Side-chain replacements in an antibody Fv against MucR

The target is the GGDEF domain of MucR, a bifunctional diguanylate cyclase/cyclic di-GMP phosphodiesterase from Pseudomonas aeruginosa.

Target sequence: RRFAVLFMDLDGFKAVNDAYGHHLGDLLLIEVAERIRANVRAQDTIARLGGDEFVLLIEAREPADAATLAEKLVKRISQPYQISRHEVRISASIGIALYPGDGQTRHELMINADAAMYHAKDQGRNGYCFFES

Starting Fv, numbered sequentially along each chain: VH: QITLKESGPTLVKPTQTLTLTCSFSGFPPGAGARRVGWIRQPPGKALEWLALIYSNDDTFHTTSLKTRLTISKDTSKNQVVLTMTNMDPVDTATYYCARITFSLSGLHYYFDIWGQGTTVTVSS VL: ELVLTQPPSVSAAPGQKVTISCSGSSSSFEDYYVSWYQQLPGTAPKLLIYDNDERESGIPDRFSGSKSGTSATLGITGLQTGDEADYYCGTSDSSSGSAVFGGGTELTVL

Here is the predicted structure of the unmutated complex.
């Protein structure tokens, strides 16, 4: 019954497209999605939102469950990617909203996770933040 | 409190280019202009979606107006800008900007916060 | 291309119930999520319902949504004169970025 919404945005994705073109950027997004899938459980939901944003819906009986996953994802996503003949690096900023404490509706949870993700970007990117009212 | 406000000319002449700005308030600088769409409504008629810009600057436009529309961000001012070329009297409408939020599936979105709208009349 | 069809108008007396339908022109609409917007006279649209049946924060529970097959329905119970407005259904596709609205329904409270 308790779950967490993790809202993720890739830091520096525009620069990858600018440097290598959108085709390589699309390949990078595929690799990121695969890396996320490899680091979550089969029952966890992953959705790609337009462009370079992802949402995860995970069971989280306590806040530490979400923090552990967010920390793992931050580390794994920051590892180098080999795409065609290029080595590419990118990082992620993650916001976390906990049901029901951070929202009673899907809309509230999405808005609050998004706000926390923006806060993670403001705090230096390549990390995660919980939503705080 | 998050709010959106449209600004721009209320009267343009046929063939002129319309530029409308959507300004966000209630966010830290740079935060509020991440995912914004534009919708118009001719007097007494239905809502018509025009364009959308995502956080990563991907842009989308309604097919019928694709060659006339440009949507972009002005990140220094926390604004989203819509430009529409070659205006015609049939383009007379109230123009709205609106923020979108994705469904949890990621496959769909909805317009959760709307500006008050700005009425643009195209007349010689 | 997907077209959403709504009745042009509906009416009912204060305290009564009304429903407003939204039909999709393509079977693909079965997989789409519908949102509903209220536009009071002279004002901007306001989100009422998202994800077919989820109420936006602050919307009274006398507003409800449902979707079955290629048809979605907005239900309003306990009608008040303040509910007189135009109502729009809408849907979208995140991958193409496109959105579409129905033609709108004018609700009159007698």
């Amino acid at each position: 019954r308790r779950f967490a919404v993790l809202f993720m945005d890739l830091d520096g994705f525009k620069a990858v497209n600018d440097a290598y073109g959108h085709h390589l950027g699309d390949l990078l997004l595929i690799e990121v999605a695969e890396r996320i899938r490899a680091n979550v459980r089969a029952q966890d939901t992953i959705a790609r939102l337009g462009g370079d944003e992802f949402v995860l819906l995970i069971e989280a009986r306590e806040p530490a469950d979400a923090a552990t996953l967010a920390e793992k994802l931050v580390k794994r996503i920051s590892q180098p990617y080999q795409i065609s003949r290029h080595e590419v690096r990118i990082s992620a900023s993650i916001g976390i909203a906990l049901y029901p404490g951070d929202g009673q509706t899907r809309h509230e949870l999405m808005i609050n996770a998004d706000a926390a993700m923006y806060h993670a970007k403001d705090q230096g990117r390549n990390g995660y933040c919980f939503f705080e009212s | 409190q998050i709010t959106l406000k449209e600004s721009g000319p209320t009267l343009v002449k046929p063939t002129q280019t319309l530029t409308l700005t959507c300004s966000f308030s209630g966010f830290p600088p740079g935060a509020g202009a991440r995912r914004v769409g534009w919708i118009r409504q001719p007097p007494g008629k239905a809502l018509e979606w025009l364009a959308l810009i995502y956080s990563n600057d991907d842009t989308f436009h309604t097919t019928s107006l694709k060659t006339r529309l440009t949507i972009s961000k002005d990140t220094s001012k926390n604004q989203v800008v819509l430009t529409m070329t070659n205006m015609d009297p049939v383009d007379t409408a109230t123009y709205y900007c609106a923020r979108i939020t994705f469904s949890l599936s990621g496959l769909h979105y909805y317009f959760d916060i709307w500006g008050q709208g700005t009425t643009v009349t195209v007349s010689s | 291309e997907l077209v959403l069809t709504q009745p042009p108008s509906v009416s009912a007396a204060p305290g009564q119930k009304v429903t407003i339908s939204c039909s999709g022109s393509s079977s693909s609409f079965e997989d789409y999520y519908v949102s509903w917007y209220q536009q009071l006279p002279g004002t901007a649209p306001k989100l009422l319902i998202y994800d077919n049946d989820e109420r936006e924060s602050g919307i009274p529970d006398r507003f409800s949504g449902s979707k079955s097959g290629t048809s979605a329905t907005l239900g309003i119970t306990g009608l008040q004169t303040g509910d007189e407005a135009d109502y729009y259904c809408g849907t979208s596709d995140s991958s193409s970025g496109s959105a579409v609205f129905g033609g709108g329904t004018e609700l009159t409270v007698l």

All structures and binding outcomes here are computed predictions, not measurements.

The first step is heavy-chain P29→L + S105→D. In CDR-H1, P29 makes a backbone hydrogen bond to target Y118, while S105 in CDR-H3 grazes target A47. The predicted outcome for binding is an improvement, and this becomes the running best. L29 trades the hydrogen bond for packing against target H119, and D105 remains peripheral. The new packing may explain the gain, though neither replacement is tested alone.

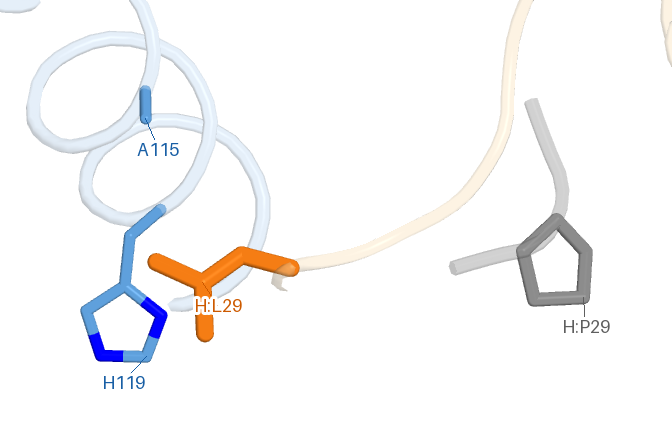
Heavy-chain P29→L beside target A115 and H119, with the old binder laid onto the new pose, the old side chain gray, the new one orange and target residues blue. The close-ups each come from a single predicted structure, whose polar contacts are dashed; only those that persist from model to model count as bonds in the text.

Next comes heavy-chain Y54→R + T101→V + L104→M. Y54 in CDR-H2 rests on target G50; in CDR-H3, T101 meets target H107 and I111, and L104 meets target R106 and M110. The prediction is a gain of affinity, and all three are carried forward. R54 only brushes the target, V101 keeps threonine's partners, and M104 additionally reaches target L57 and L109. Plausibly, valine suits the nonpolar contact and flexible methionine reaches farther into a hydrophobic patch, but their contributions cannot be separated.

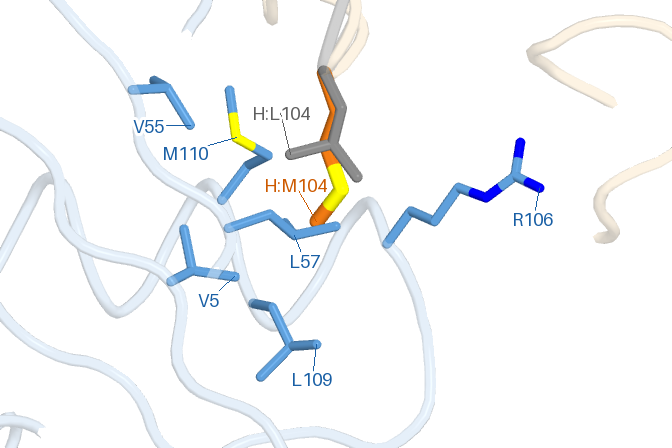
Heavy-chain L104→M among target V5, V55, L57, R106, L109 and M110.

Heavy-chain V101→F + Y110→H + D112→Y alters three residues lying against target H107, to which D112 also hydrogen-bonds. The modelled hold on the target is far weaker, so the running best stands. F101 spreads onto target F7, M110 and D114, and H110 bonds to target H107 as Y112 gives up that bond. Light-chain Y50 and E54 lose polar contacts with target R106. The added rings may disturb these interactions more than their packing repays.

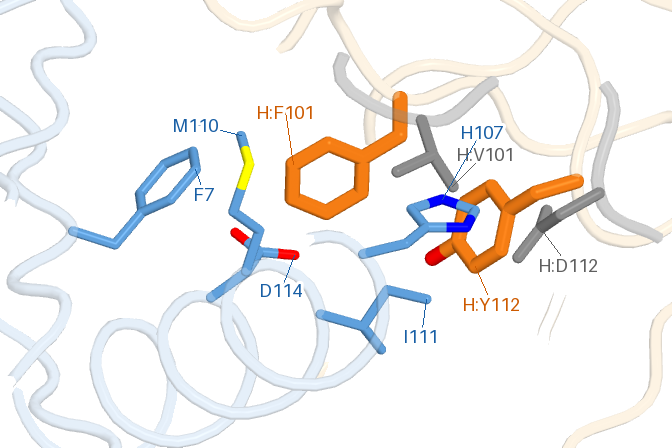
Heavy-chain V101→F + D112→Y with target F7, H107, M110, I111 and D114.

Heavy-chain V101→S + F102→W changes the valine on target H107 and I111 and the phenylalanine on target L49. Introducing the pair greatly decreases predicted affinity, and it is dropped. No reliable bound arrangement emerges, so lost packing at serine and crowding by tryptophan are only conjectures.

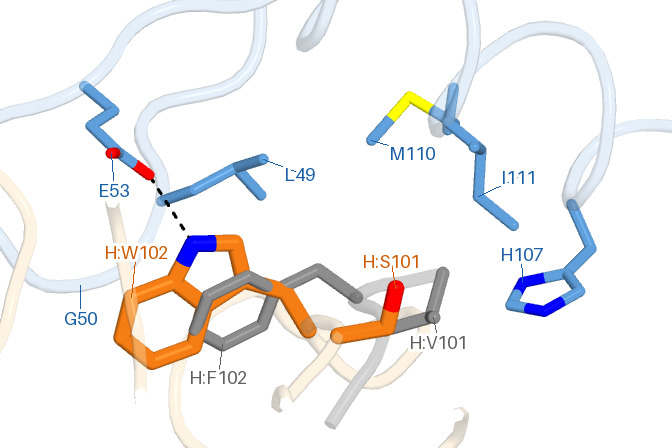
Heavy-chain V101→S + F102→W with target L49, G50, E53, H107, M110 and I111.

Heavy-chain F60→Y + light-chain S28→N involves CDR-H2 and CDR-L1 residues with no lasting target contact. The pair leaves the predicted interaction about the same and is not kept. Neither new residue engages the target, which probably explains the indifference.

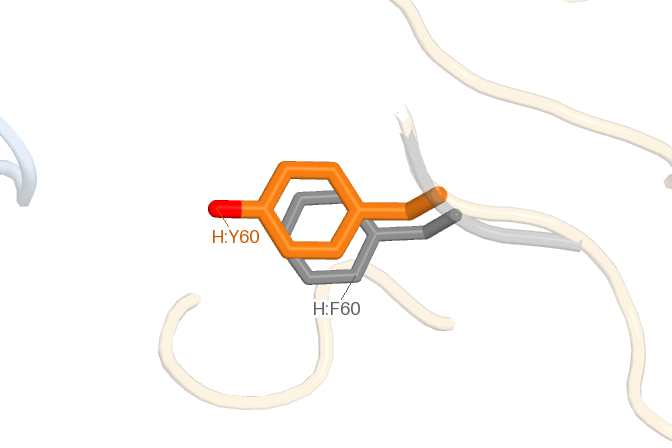
Heavy-chain F60→Y, with no target residue close enough to draw.

Heavy-chain V101→T + M104→L + light-chain S28→N restores two starting residues and changes the noncontacting serine. V101 touches target H107 and I111, and M104 touches target L57, R106, L109 and M110. This seems to hurt predicted binding badly and is discarded. T101 keeps both partners, but L104 misses target L57 and L109. Since the light-chain replacement looks harmless in the preceding step, the loss likely comes from one or both reversions.

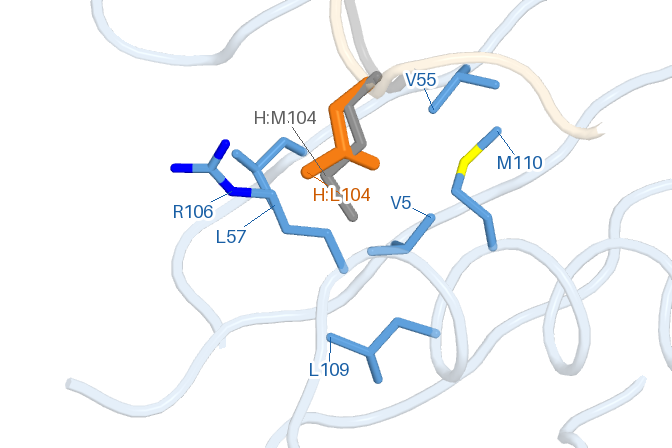
Heavy-chain M104→L among target V5, V55, L57, R106, L109 and M110.

Heavy-chain F60→Y + light-chain E30→G changes two residues that lie off the interface. The computed outcome is essentially no change, and the running best stays. Both positions remain out of contact, while hydrogen bonds gained and lost elsewhere bring no evident benefit.

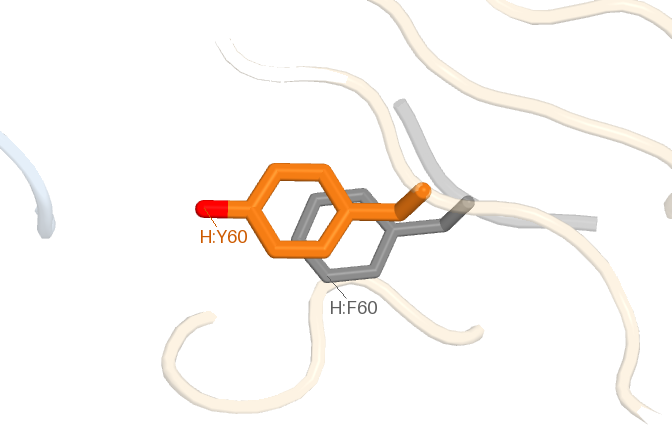
Heavy-chain F60→Y, with no target residue within drawing range.

In heavy-chain R54→Y + V101→L, the outgoing arginine skims target L49, G50 and G51, and the valine sits against target H107 and I111. The prediction is a loss of affinity, and the pair is rejected. Y54 regains its packing on target G50, and L101 keeps valine's partners. The contacts do not explain the decline, although leucine's longer shape might fit less well.

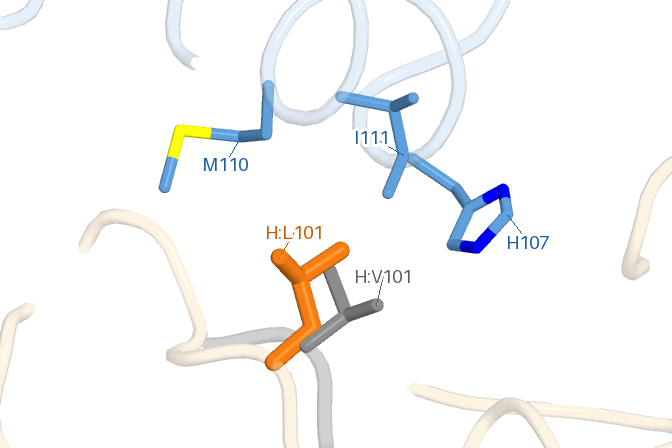
Heavy-chain V101→L beside target H107, M110 and I111.

Heavy-chain F102→Y + D112→F replaces the ring on target L49 and the carboxylate bonded to target H107. In this variant the predicted hold is much weaker, and it is set aside. The binder shifts: Y102 retains target L49 and adds a backbone hydrogen bond to target R106, while F112 lies against target H107 and I111, which heavy-chain V101 no longer touches. Both aromatic replacements at 112 thus accompany large losses, suggesting that this site prefers a small polar partner for the histidine.

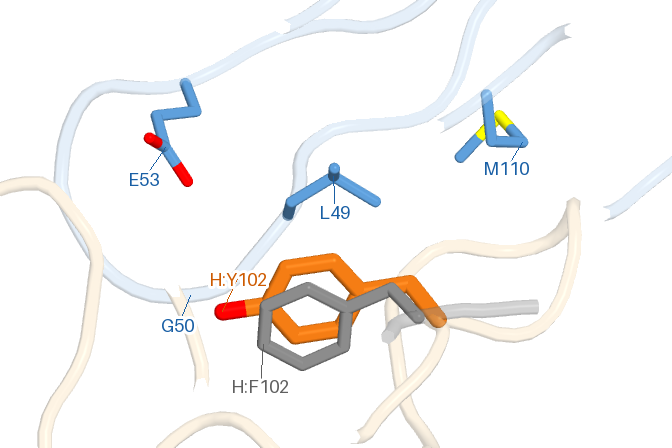
Heavy-chain F102→Y near target L49, G50, E53 and M110.

Heavy-chain V101→S + M104→F alters the valine on target H107 and I111 and the methionine in the patch around target L109. Introducing them sharply decreases computed affinity, and neither is kept. The complex is too uncertain to assign contacts. Serine may be too small and polar, or the rigid ring may not fit where methionine does.

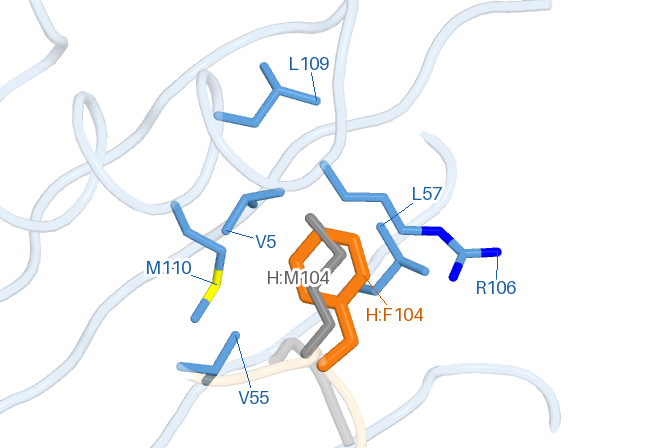
Heavy-chain M104→F among target V5, V55, L57, R106, L109 and M110.

Heavy-chain A31→S + light-chain S28→N changes an alanine that grazes target Y118 and a serine without a steady partner. This leaves the modelled interaction roughly as strong, so the running best remains. S31 settles against target Y118, apparently too modest a contact to matter, and N28 stays unengaged.

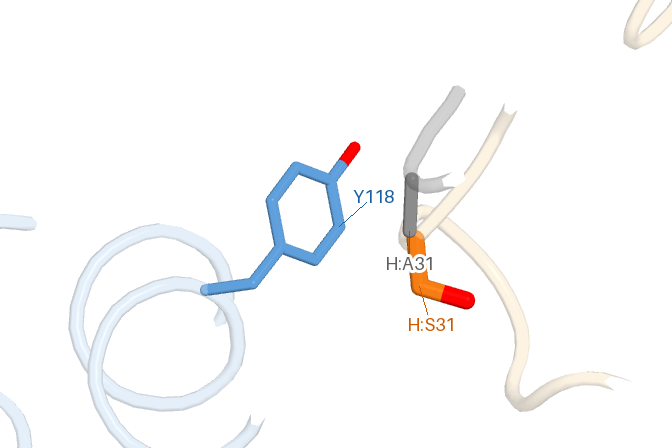
Heavy-chain A31→S beside target Y118.

Heavy-chain R34→M + R99→W removes two arginines. R34 forms salt bridges with target E53 and D114 and leans on target Y118, while R99 lightly touches target H107 and I111. Predicted binding seems to suffer severely, and the variant is dropped. The binder cannot be placed with confidence. Lost charge pairing or a bulky indole at the base of CDR-H3 could be responsible.

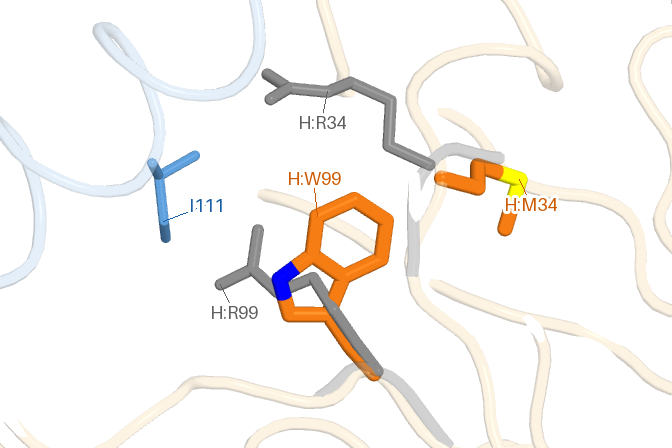
Heavy-chain R34→M + R99→W with target I111, the old binder laid onto the new pose.

Another step makes heavy-chain L29→I + G106→W + light-chain S57→N. In the running best, L29 brushes target Y118, G106 skims target A47, R48 and L49, and S57 hydrogen-bonds to target E108. The expected outcome for binding is a steep decline, and none is carried forward. No dependable pose results. Tryptophan in place of glycine could crowd the target strand or distort CDR-H3, but the other replacements may contribute.

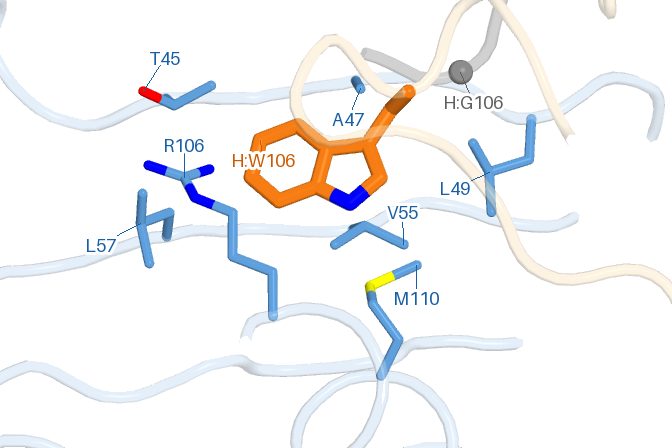
Heavy-chain G106→W with target T45, A47, L49, V55, L57, R106 and M110.

Light-chain S28→N + Y33→D changes two CDR-L1 residues lacking stable target contacts. The prediction is about the same affinity, and the pair is not adopted. Neither new residue gains a partner. Heavy-chain R34 loses both salt bridges, which suggests they are not essential.

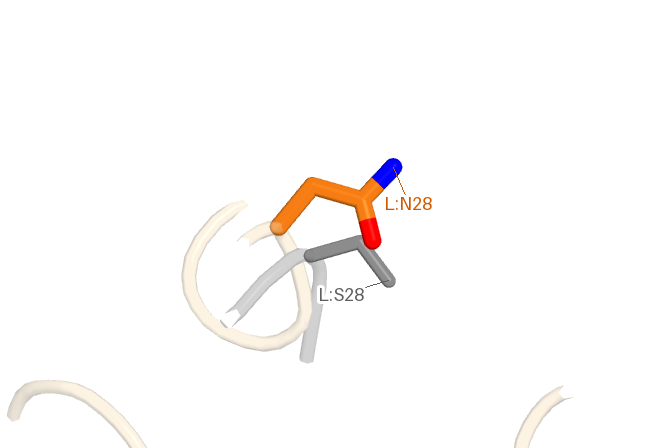
Light-chain S28→N, with no target residue near enough to show.

Heavy-chain L107→T + light-chain E30→G alters CDR-H3 and CDR-L1 residues that make no persistent contact. The predicted hold is slightly stronger, and this becomes the running best. Neither new residue engages the target, so contacts leave the small gain unexplained.

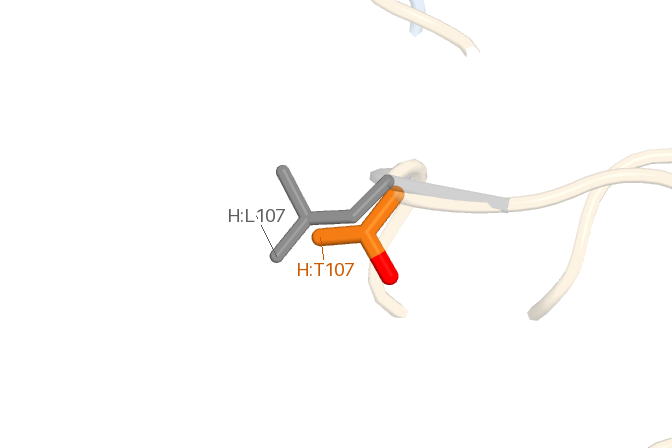
Heavy-chain L107→T, with no target residue close enough to draw.

The best design overall carries heavy-chain P29→L + Y54→R + T101→V + L104→M + S105→D + L107→T + light-chain E30→G. It is predicted to bind far better than the start, with a confidently modelled interface.

Final Fv: VH: QITLKESGPTLVKPTQTLTLTCSFSGFPLGAGARRVGWIRQPPGKALEWLALIRSNDDTFHTTSLKTRLTISKDTSKNQVVLTMTNMDPVDTATYYCARIVFSMDGTHYYFDIWGQGTTVTVSS VL: ELVLTQPPSVSAAPGQKVTISCSGSSSSFGDYYVSWYQQLPGTAPKLLIYDNDERESGIPDRFSGSKSGTSATLGITGLQTGDEADYYCGTSDSSSGSAVFGGGTELTVL

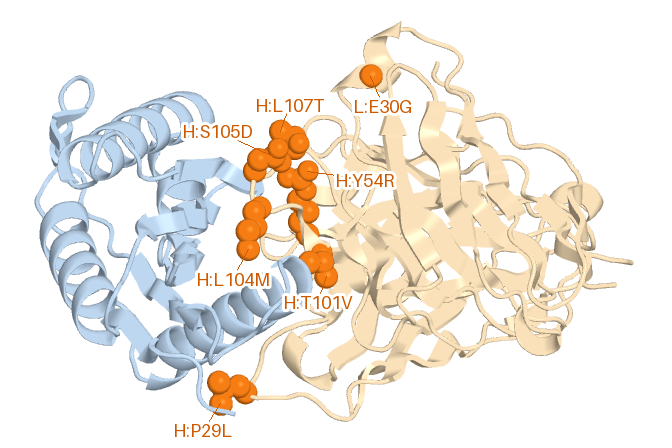
The final complex, with the target pale blue, the binder pale orange and side chains that differ from the start as orange spheres.

The predictions favor a binder that fits closely along the target helix from R106 to I111. On the heavy chain, this means compact, nonpolar valine at 101 against target H107 and I111, flexible methionine at 104 reaching target L109 and M110, and phenylalanine at 102 on nearby target L49. Heavy-chain Y110 and D112 surround target H107 together with light-chain Y50 and E56, supplying both packing and hydrogen bonds.

Around this core, the favored design pairs light-chain D51 and E54 with target R106, light-chain S57 with target E108, and heavy-chain R34, R35 and S55 with the acidic patch of target E53 and D114. Heavy-chain L29 adds packing on target H119.

The predictions disfavor combinations that put serine or phenylalanine at heavy-chain 101, or new or larger aromatic side chains at heavy-chain 99, 102, 104, 106 or 112, although none of these is tested alone. Replacements away from the interface change little, and extra contacts within it do not by themselves improve predicted binding.